Engineer: The target is a DUF4325 domain-containing protein: METVNLKEFGPIISDRETGFKIYNLIKAKNPHSTIVNIDMDGIKSMATFCAKQIFGKLYIDLTPSVFYNNIKIIRATEDVKLIIRLGIQNAVENL

The starting binder is an antibody Fv: VH: DVQLKQSGPGLVQPSQSLSITCTVSGFSLTLFEVHWVRQSPGKGLEWLGVIYLGGATNYNAAFISRLTISKDNSKSQVFFKMNSLQANDTGIYYCGRWDFFVTLDYWGQGTSVTVSS VL: DIQMTQTTSSLSASLGDRVTISCRASQDIGSYVNWYQQKPDGTVKLLIYYTNTLHSGVPSRFSGSGSGTDYSLTISNLEQEDIATYFCQQDGVDPITFGGGTKLEIK

Co-folded model of the target and the binder:
């Protein structure tokens, strides 16, 4: 079990380079075979394209089954949860 | 309010098919997955399968040969079909909403299924 | 598959009592344990998720604890409406699996 804390990227994640950095930090923990906890404490908001770039891409790359089993998002606000859902929805719709 | 309402017949002849429709409200099937769970006297609560946002499915290996889950996002309906029912398939069948940040958080009222001899 | 064991299948207690229901996982599941209440009419409601997080609208007399393989649900100040069967469930390892249930009766 690994943990990635996103607090240093907060309180607003809204640029493409930051989204790419976060995606790569998560991928480096090998989420195909390891449970990765993503701690959203300190994140107040996120651009939808960043959520797509991070969580949408993970959903596609890992497949839904692996994503739900190995990606655990903790301490997200209700607003951030909605944005993450929209990012995943956008990634799925653009297939 | 989040609701899942189930329909379908409660009495099924052996070897027949079971069809249940789960009609959801208060959330979108493009944002939440739906799972199916049954409760039987012999095995208790048992996960049957899931339909994901994009329509892909994953089934319990014991049921994969006779179970089909599908959905219509625009009608807010999830469809459950299981073939070749036998007496040990008697039980209560539930649909449930999966919230990625929570778990299986809201359940349908259940469909009581009796496979008569 | 992960086995979730509730060794107590039936439990009898008085109104106002404090009751603890236990659940053991066959391996460490990372605290991904949830608790459900099933009423006699078959209605199922989520009570607790992620070991100790209270679901929206659930009375604070319900609480959860545990780690590793050992988890518990505590109901304080039992009320008549708490007559139900209580199930633990894990979602840390595919597929999701449930405990056998503990039926709570008020004497």
């Amino acid at each position: 079990m690994e943990t990635v804390n996103l607090k240093e990227f907060g309180p607003i994640i809204s640029d493409r380079e930051t989204g790419f950095k976060i995606y790569n930090l998560i991928k480096a923990k090998n989420p195909h075979s390891t449970i990765v906890n993503i701690d959203m404490d300190g994140i107040k908001s996120m651009a939808t394209f960043c959520a797509k770039q991070i969580f949408g891409k993970l959903y596609i790359d890992l497949t839904p089954s692996v994503f739900y089993n190995n990606i655990k998002i903790i301490r997200a606000t209700e607003d951030v949860k909605l944005i993450i859902r929209l990012g995943i929805q956008n990634a799925v719709e653009n297939l | 309010d989040v609701q899942l309402k189930q329909s379908g017949p409660g009495l099924v002849q052996p070897s027949q098919s079971l069809s249940i429709t789960c009609t959801v409200s208060g959330f979108s099937l493009t944002l939440f997955e739906v799972h199916w769970v049954r409760q039987s006297p012999g095995k208790g609560l048992e996960w049957l399968g899931v339909i994901y946002l994009g329509g892909a499915t994953n089934y319990n290996a014991a049921f994969i040969s006779r179970l089909t889950i599908s959905k219509d996002n625009s009608k807010s309906q999830v469809f459950f079909k299981m073939n070749s029912l036998q007496a040990n398939d008697t039980g209560i069948y539930y649909c449930g909403r999966w919230d990625f940040f929570v778990t299986l958080d809201y359940w349908g009222q259940g469909t009581s299924v009796t496979v008569s001899s | 598959d992960i086995q979730m064991t509730q060794t107590t299948s039936s439990l009898s207690a008085s109104l106002g009592d404090r009751v603890t229901i236990s659940c053991r996982a066959s391996q460490d599941i990372g605290s991904y344990v949830n608790w459900y209440q099933q009423k006699p009419d078959g209605t199922v409601k989520l009570l607790i998720y992620y070991t100790n997080t209270l679901h929206s609208g659930v009375p604070s007399r319900f609480s959860g604890s545990g780690s590793g393989t050992d988890y518990s649900l505590t109901i304080s100040n039992l009320e008549q409406e708490d007559i139900a069967t209580y199930f633990c469930q894990q979602d840390g390892v595919d597929p999701i699996t449930f405990g056998g249930g503990t039926k709570l009766e008020i004497k």

Where do they meet?

Analyst: Mainly along the target's helical residues Tyr59 to Asn69 and Lys81 to Val92, plus the strand carrying Lys72 to Ile74. Numbering is sequential along each chain; binder residues carry VH or VL, and unlabelled ones are the target's. All structures and outcomes here are model predictions, so experiments might disagree.

Engineer: The first candidate changes VH Tyr52 to Lys and VH Phe100 to Trp. What happens?

Analyst: The tyrosine rests against Pro64, Ser65 and Tyr68, the phenylalanine against Phe67, Tyr68, Ile71 and Ile73. The pair is predicted to be very harmful relative to the parent, the best design so far. No reliable pose emerges; added charge or bulk might disturb this largely nonpolar surface.

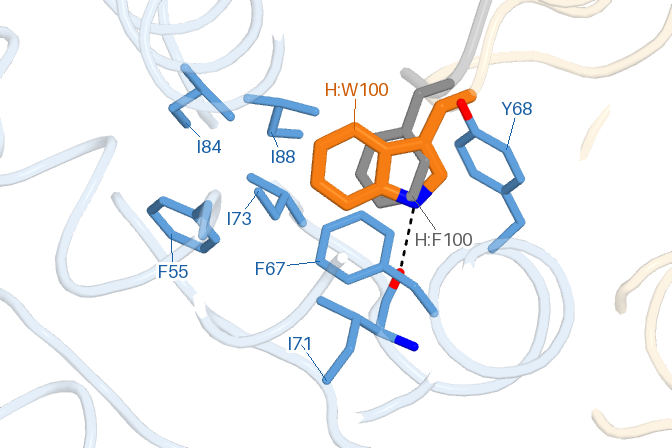
VH Phe100 to Trp, old side chain gray and new orange, with target residues including Phe67, Tyr68 and Ile73 in blue. Dashes in these pictures mark polar contacts in a single prediction; the text counts only contacts that most of the models share.

Engineer: What about VH Phe32 to Asn?

Analyst: The ring lies against Arg85. Replacing it is predicted to be very harmful, and the binder's placement becomes uncertain. A small amide probably cannot replace the broad face a ring offers arginine.

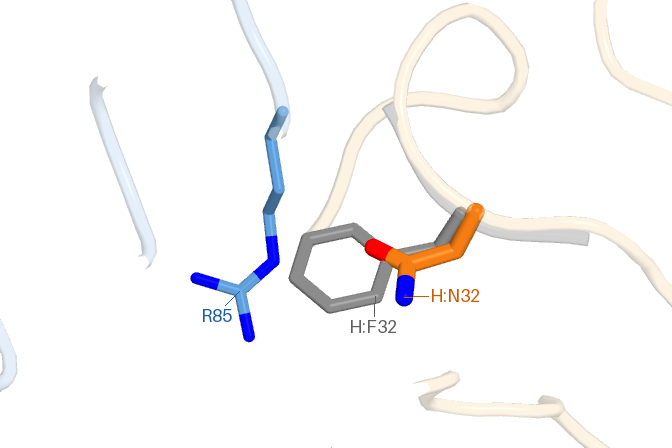
VH Phe32 to Asn, beside target Arg85.

Engineer: And VH Phe32 to Leu with VH Phe101 to Ala?

Analyst: Both rings touch Arg85, and VH Phe101 also meets Ile73, Lys81 and Ile84. This candidate is predicted to be harmful. Leucine keeps its contact, but alanine reaches only Ile73 and Lys81. Despite new packing elsewhere, the lost coverage may matter, as may VH Arg97 now lying near the like-charged Arg85.

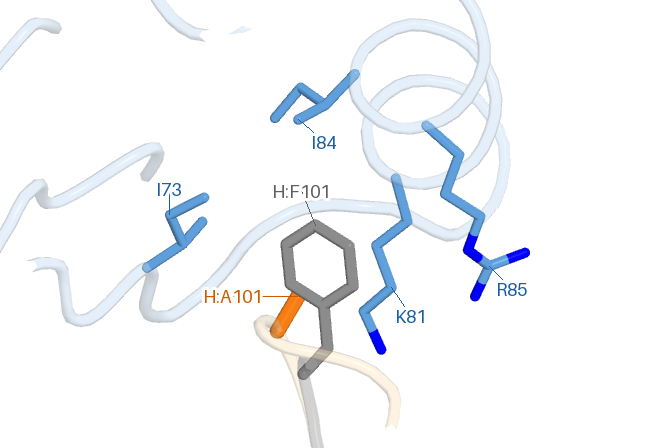
VH Phe101 to Ala, with target Ile73, Lys81, Ile84 and Arg85.

Engineer: How do VH Asn58 to His and VL Gly30 to Glu fare?

Analyst: The originals only graze Ser65 and Met1, respectively. The mutations are predicted to be harmless but bring no gain, so the parent stays. Both replacements remain peripheral, which may explain the tolerance, although VL Asp91 loses its backbone hydrogen bond to Lys72.

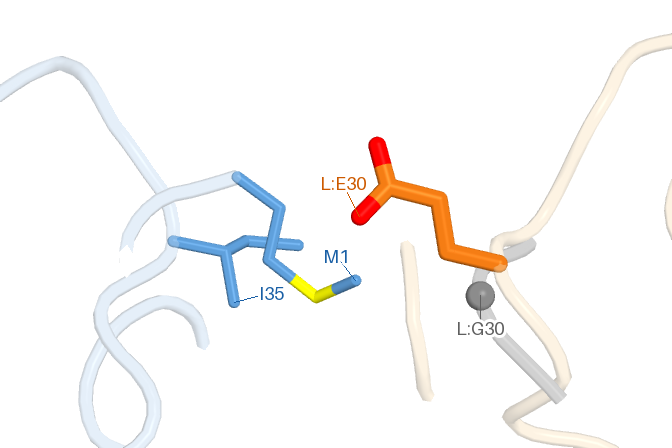
VL Gly30 to Glu, near target Met1 and Ile35.

Engineer: What of VH Gly54 to Pro with VL Asp91 to Ser?

Analyst: The glycine skims Val92, and the aspartate makes that backbone bond to Lys72. Together they are predicted to be helpful, giving a new parent. Proline packs against Tyr59 and Pro64, serine keeps the bond, and VH Glu33 gains a hydrogen bond to Tyr59. Proline may add nonpolar surface and steady the loop, but either mutation could be responsible.

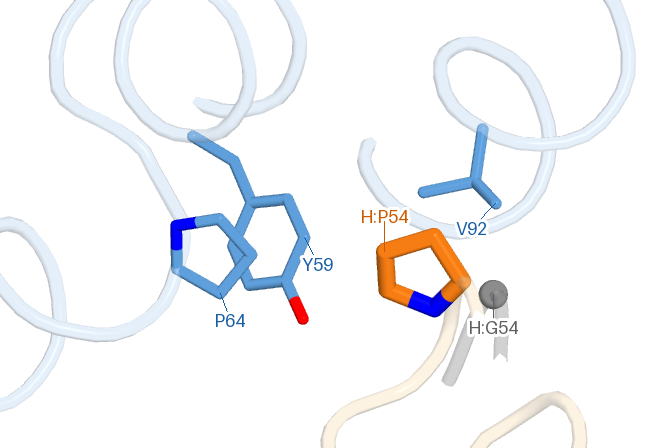
VH Gly54 to Pro, with target Tyr59, Pro64 and Val92.

Engineer: From there, VH Leu53 to Phe and VL Gly92 to Gln?

Analyst: The leucine holds Tyr59 through packing and a backbone hydrogen bond; the glycine brushes Ile35 and Lys72. The combination is predicted to be harmful. Glutamine engages both those neighbours, but phenylalanine shifts to Arg85, Ile88 and Gln89, and VH Glu33 loses its Tyr59 bond. Releasing Tyr59 may outweigh the gains.

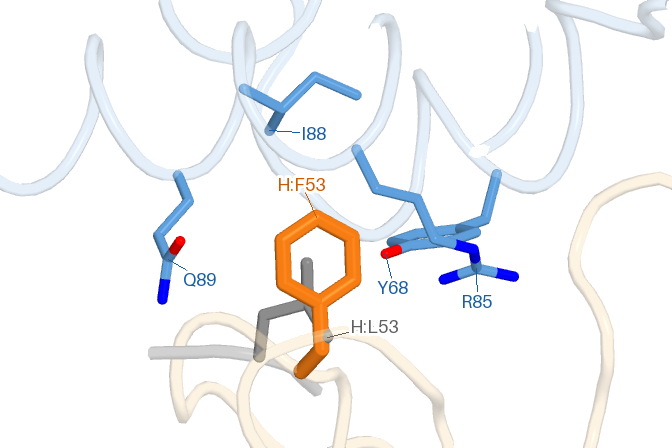
VH Leu53 to Phe, the old binder overlaid on the new pose, with target Tyr68, Arg85, Ile88 and Gln89.

Engineer: What about VH Asn58 to Asp with VH Phe100 to Glu?

Analyst: The asparagine hardly reaches Ser65, while the ring sits among Phe67, Tyr68, Ile71 and Ile73. This is predicted to be harmful. Aspartate gains a hydrogen bond to Ser65, but glutamate retains only Phe67. A carboxylate probably pays to shed water in such nonpolar surroundings.

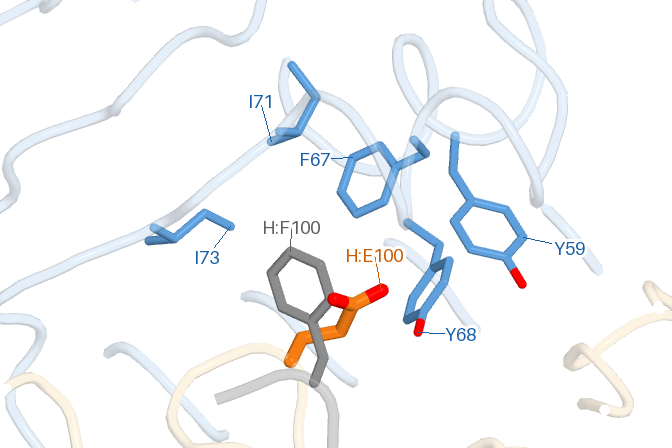
VH Phe100 to Glu, among target Phe67, Tyr68, Ile71 and Ile73.

Engineer: And VH Glu33 to Arg with VH Phe101 to Leu?

Analyst: The glutamate hydrogen-bonds to Tyr59 and Tyr68; the ring spans Ile73, Lys81, Ile84 and Arg85. Changing both is predicted to be very harmful. There is no dependable pose to interpret, though a long cation may suit the tyrosine hydroxyls poorly, and losing the ring could contribute.

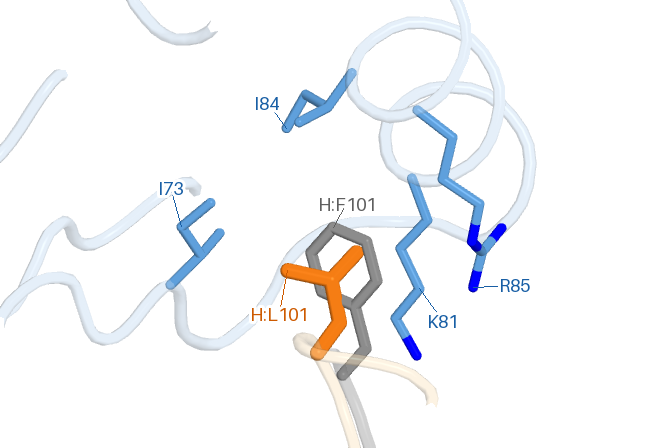
VH Phe101 to Leu, with target Ile73, Lys81, Ile84 and Arg85.

Engineer: What does VH Glu33 to Asp do alone?

Analyst: Shortening the acid that bridges those tyrosines is predicted to be harmless, with no advantage, so glutamate stays. Aspartate scarcely reaches either, and VH Leu53 loses its backbone bond to Tyr59. The contacts don't explain this tolerance.

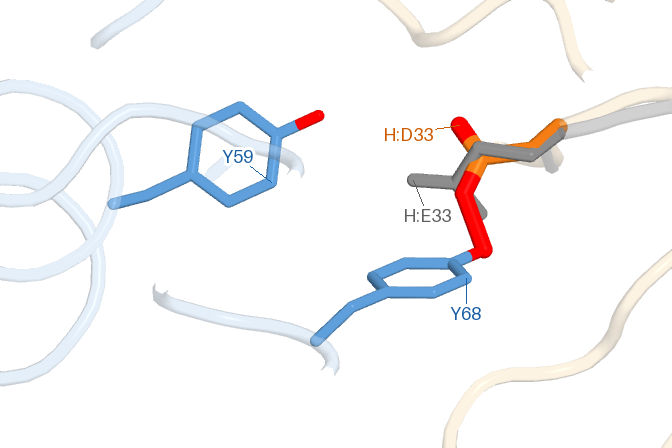
VH Glu33 to Asp, near target Tyr59 and Tyr68.

Engineer: How about VH Leu53 to Val with VH Phe101 to Leu?

Analyst: The original leucine holds Tyr59, and the ring reaches from Ile73 to Arg85. The pair is predicted to be harmful. Valine only grazes Tyr59, and the new leucine keeps Ile73 and Lys81 but misses Ile84 and Arg85. Both replacements may be too short.

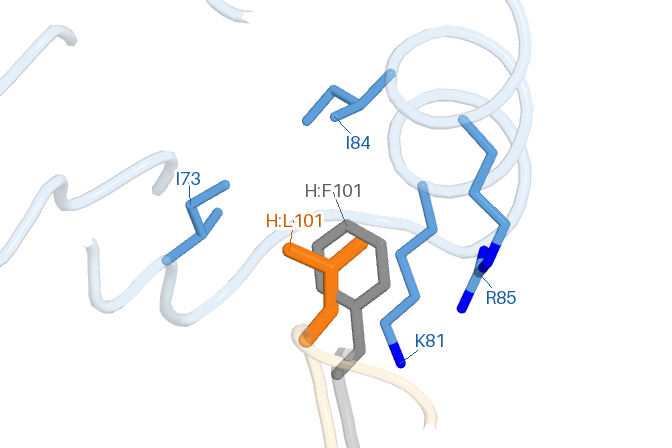
VH Phe101 to Leu, beside target Ile73, Lys81, Ile84 and Arg85.

Engineer: And VH Leu31 to Ile with VL Asp94 to Ser?

Analyst: The leucine contacts Arg85 and Gln89, the aspartate Asn69. This candidate is predicted to be helpful and becomes the parent. Isoleucine keeps both contacts, serine adds a hydrogen bond to Asn69, and VH Pro54 gains Val92. A small hydroxyl may suit the Asn69 amide, though the two mutations' effects cannot be separated.

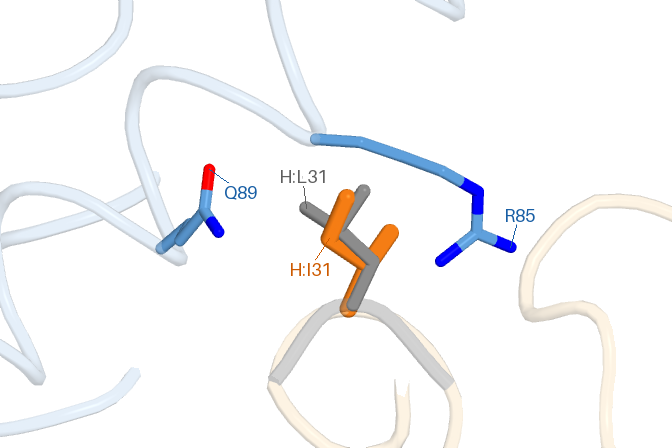
VH Leu31 to Ile, with target Arg85 and Gln89.

Engineer: What about VH Phe100 to Leu?

Analyst: In this parent the ring touches Phe67, Ile71 and Ile73. The mutation is predicted to be helpful and is carried forward. Leucine keeps only Phe67 and Ile73, so added contact isn't the explanation. A smaller, still hydrophobic side chain may fit with less strain.

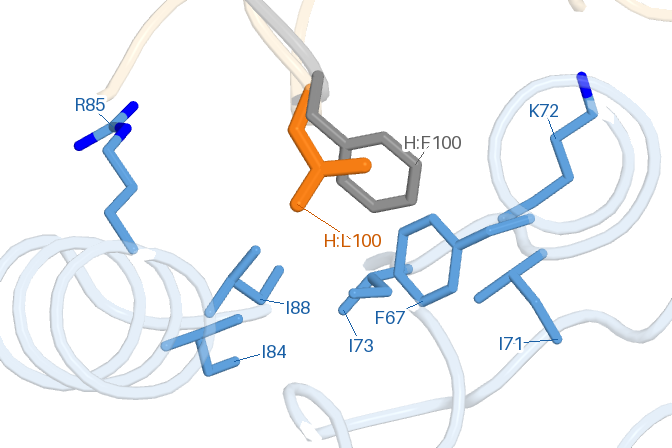
VH Phe100 to Leu, among target residues including Phe67, Ile71 and Ile73.

Engineer: Now VH Glu33 to Asp with VL Val93 to Ser?

Analyst: Here the glutamate hydrogen-bonds to Tyr59, and the valine brushes Ile35. Together the changes are predicted to be very harmful. Aspartate bonds to Tyr68 instead, serine has no lasting contact, and VH Leu53 loses its Tyr59 bond and Val92 packing. A looser hold around Tyr59 may contribute.

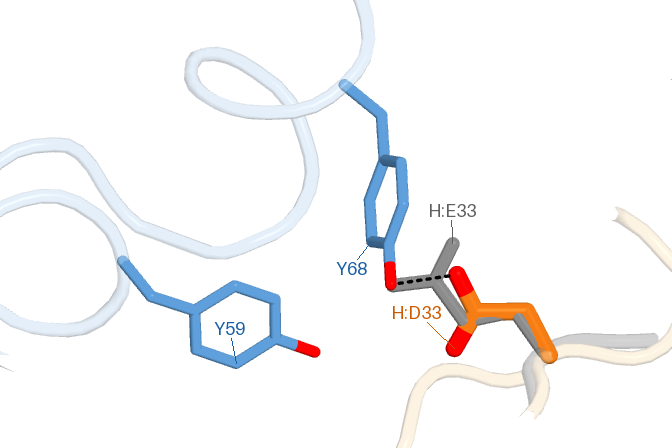
VH Glu33 to Asp, with target Tyr59 and Tyr68.

Engineer: And VL Val93 to Ser by itself?

Analyst: The valine has only that glancing contact with Ile35. Its replacement is predicted to be harmful, though less so than the pair. Serine makes no stable contact, so perhaps valine supports the loop. The comparison suggests VH Asp33 adds a cost in this background, despite its earlier tolerance.

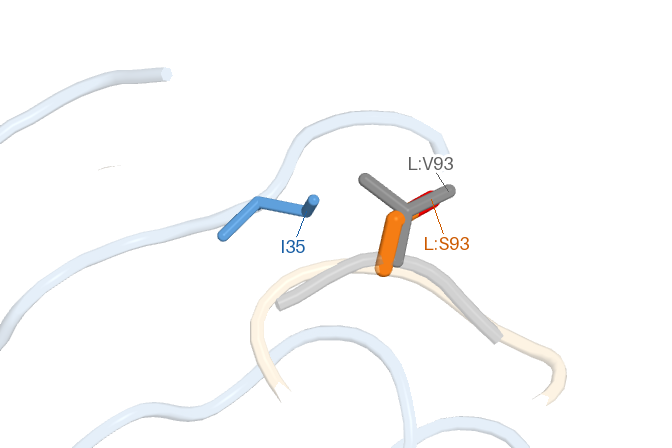
VL Val93 to Ser, near target Ile35.

Engineer: What if VH Trp98 to Tyr accompanies VL Val93 to Ser?

Analyst: The tryptophan leans on Tyr68, while the valine skims Ile35. This is predicted to be harmful. Tyrosine preserves the Tyr68 contact and serine again sits free. The serine could account for the loss, with no clear rescue from tyrosine.

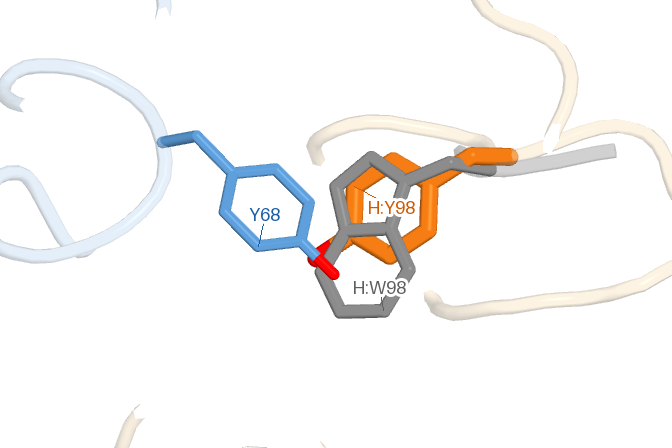
VH Trp98 to Tyr, beside target Tyr68.

Engineer: How does VL Ile96 to Leu fare?

Analyst: The isoleucine just reaches Tyr68. The swap is predicted to be harmful. Leucine makes no persistent contact, and VL Ser94 loses its hydrogen bond and packing with Asn69. The altered branching may shift the loop.

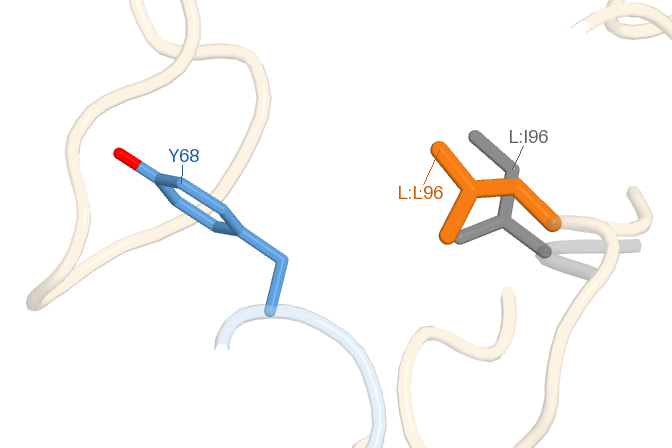
VL Ile96 to Leu, near target Tyr68.

Engineer: And VH Leu53 to Glu with VL Tyr32 to Leu?

Analyst: The leucine holds Tyr59 and Val92; the tyrosine hydrogen-bonds to Asn37 and lies against Lys72 and Ile74. This candidate is predicted to be very harmful, with no trustworthy pose. Charge at a nonpolar contact and loss of the phenol are both plausible causes.

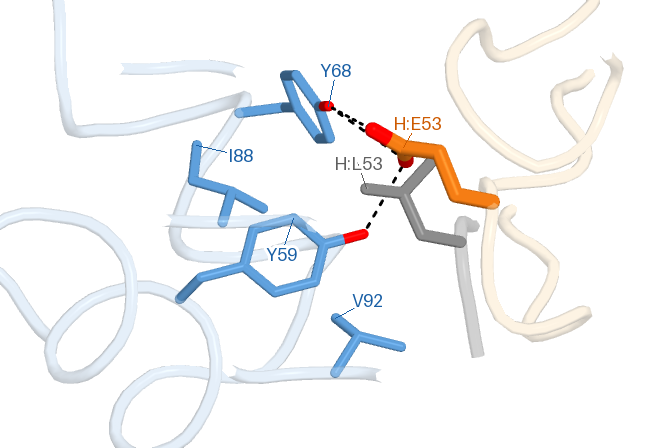
VH Leu53 to Glu, with target Tyr59, Tyr68, Ile88 and Val92.

Engineer: Which design comes out best?

Analyst: The one combining VH Leu31 to Ile, VH Gly54 to Pro, VH Phe100 to Leu, VL Asp91 to Ser and VL Asp94 to Ser. It is predicted to be far better than the start, with a confidently modelled interface: VH: DVQLKQSGPGLVQPSQSLSITCTVSGFSLTIFEVHWVRQSPGKGLEWLGVIYLPGATNYNAAFISRLTISKDNSKSQVFFKMNSLQANDTGIYYCGRWDLFVTLDYWGQGTSVTVSS VL: DIQMTQTTSSLSASLGDRVTISCRASQDIGSYVNWYQQKPDGTVKLLIYYTNTLHSGVPSRFSGSGSGTDYSLTISNLEQEDIATYFCQQSGVSPITFGGGTKLEIK

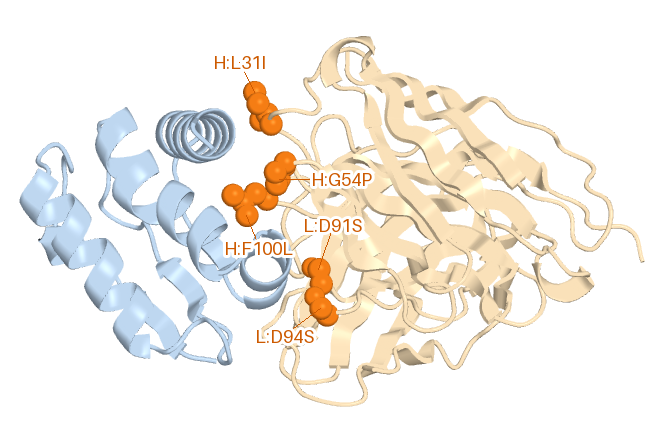
The final complex, target pale blue and binder pale orange, with side chains that differ from the start as orange spheres.

Engineer: What does this target want from a binder?

Analyst: The predictions favor hydrophobic side chains of fitting size: VH Leu100 against Phe67 and Ile73, and VH Leu53 and VH Pro54 around Tyr59 and Val92. At Arg85 they favor the rings of VH Phe32 and VH Phe101, alongside VH Ile31 and a salt bridge from VH Asp99. The aromatic VH Tyr52 and VH Trp98 cover Tyr68. Hydrogen bonds join VH Glu33 to Tyr59, VL Tyr32 to Asn37, VL Ser94 to Asn69 and, through backbone, VL Ser91 to Lys72.

They also favor keeping VL Val93 and VL Ile96, however slight their contacts, and avoiding a small polar replacement for VH Phe32. Less certainly, because those mutations come in pairs, they argue against charge or extra bulk at VH positions 53 and 100, positive charge at VH 33 and 52, and shrinking VH Phe101.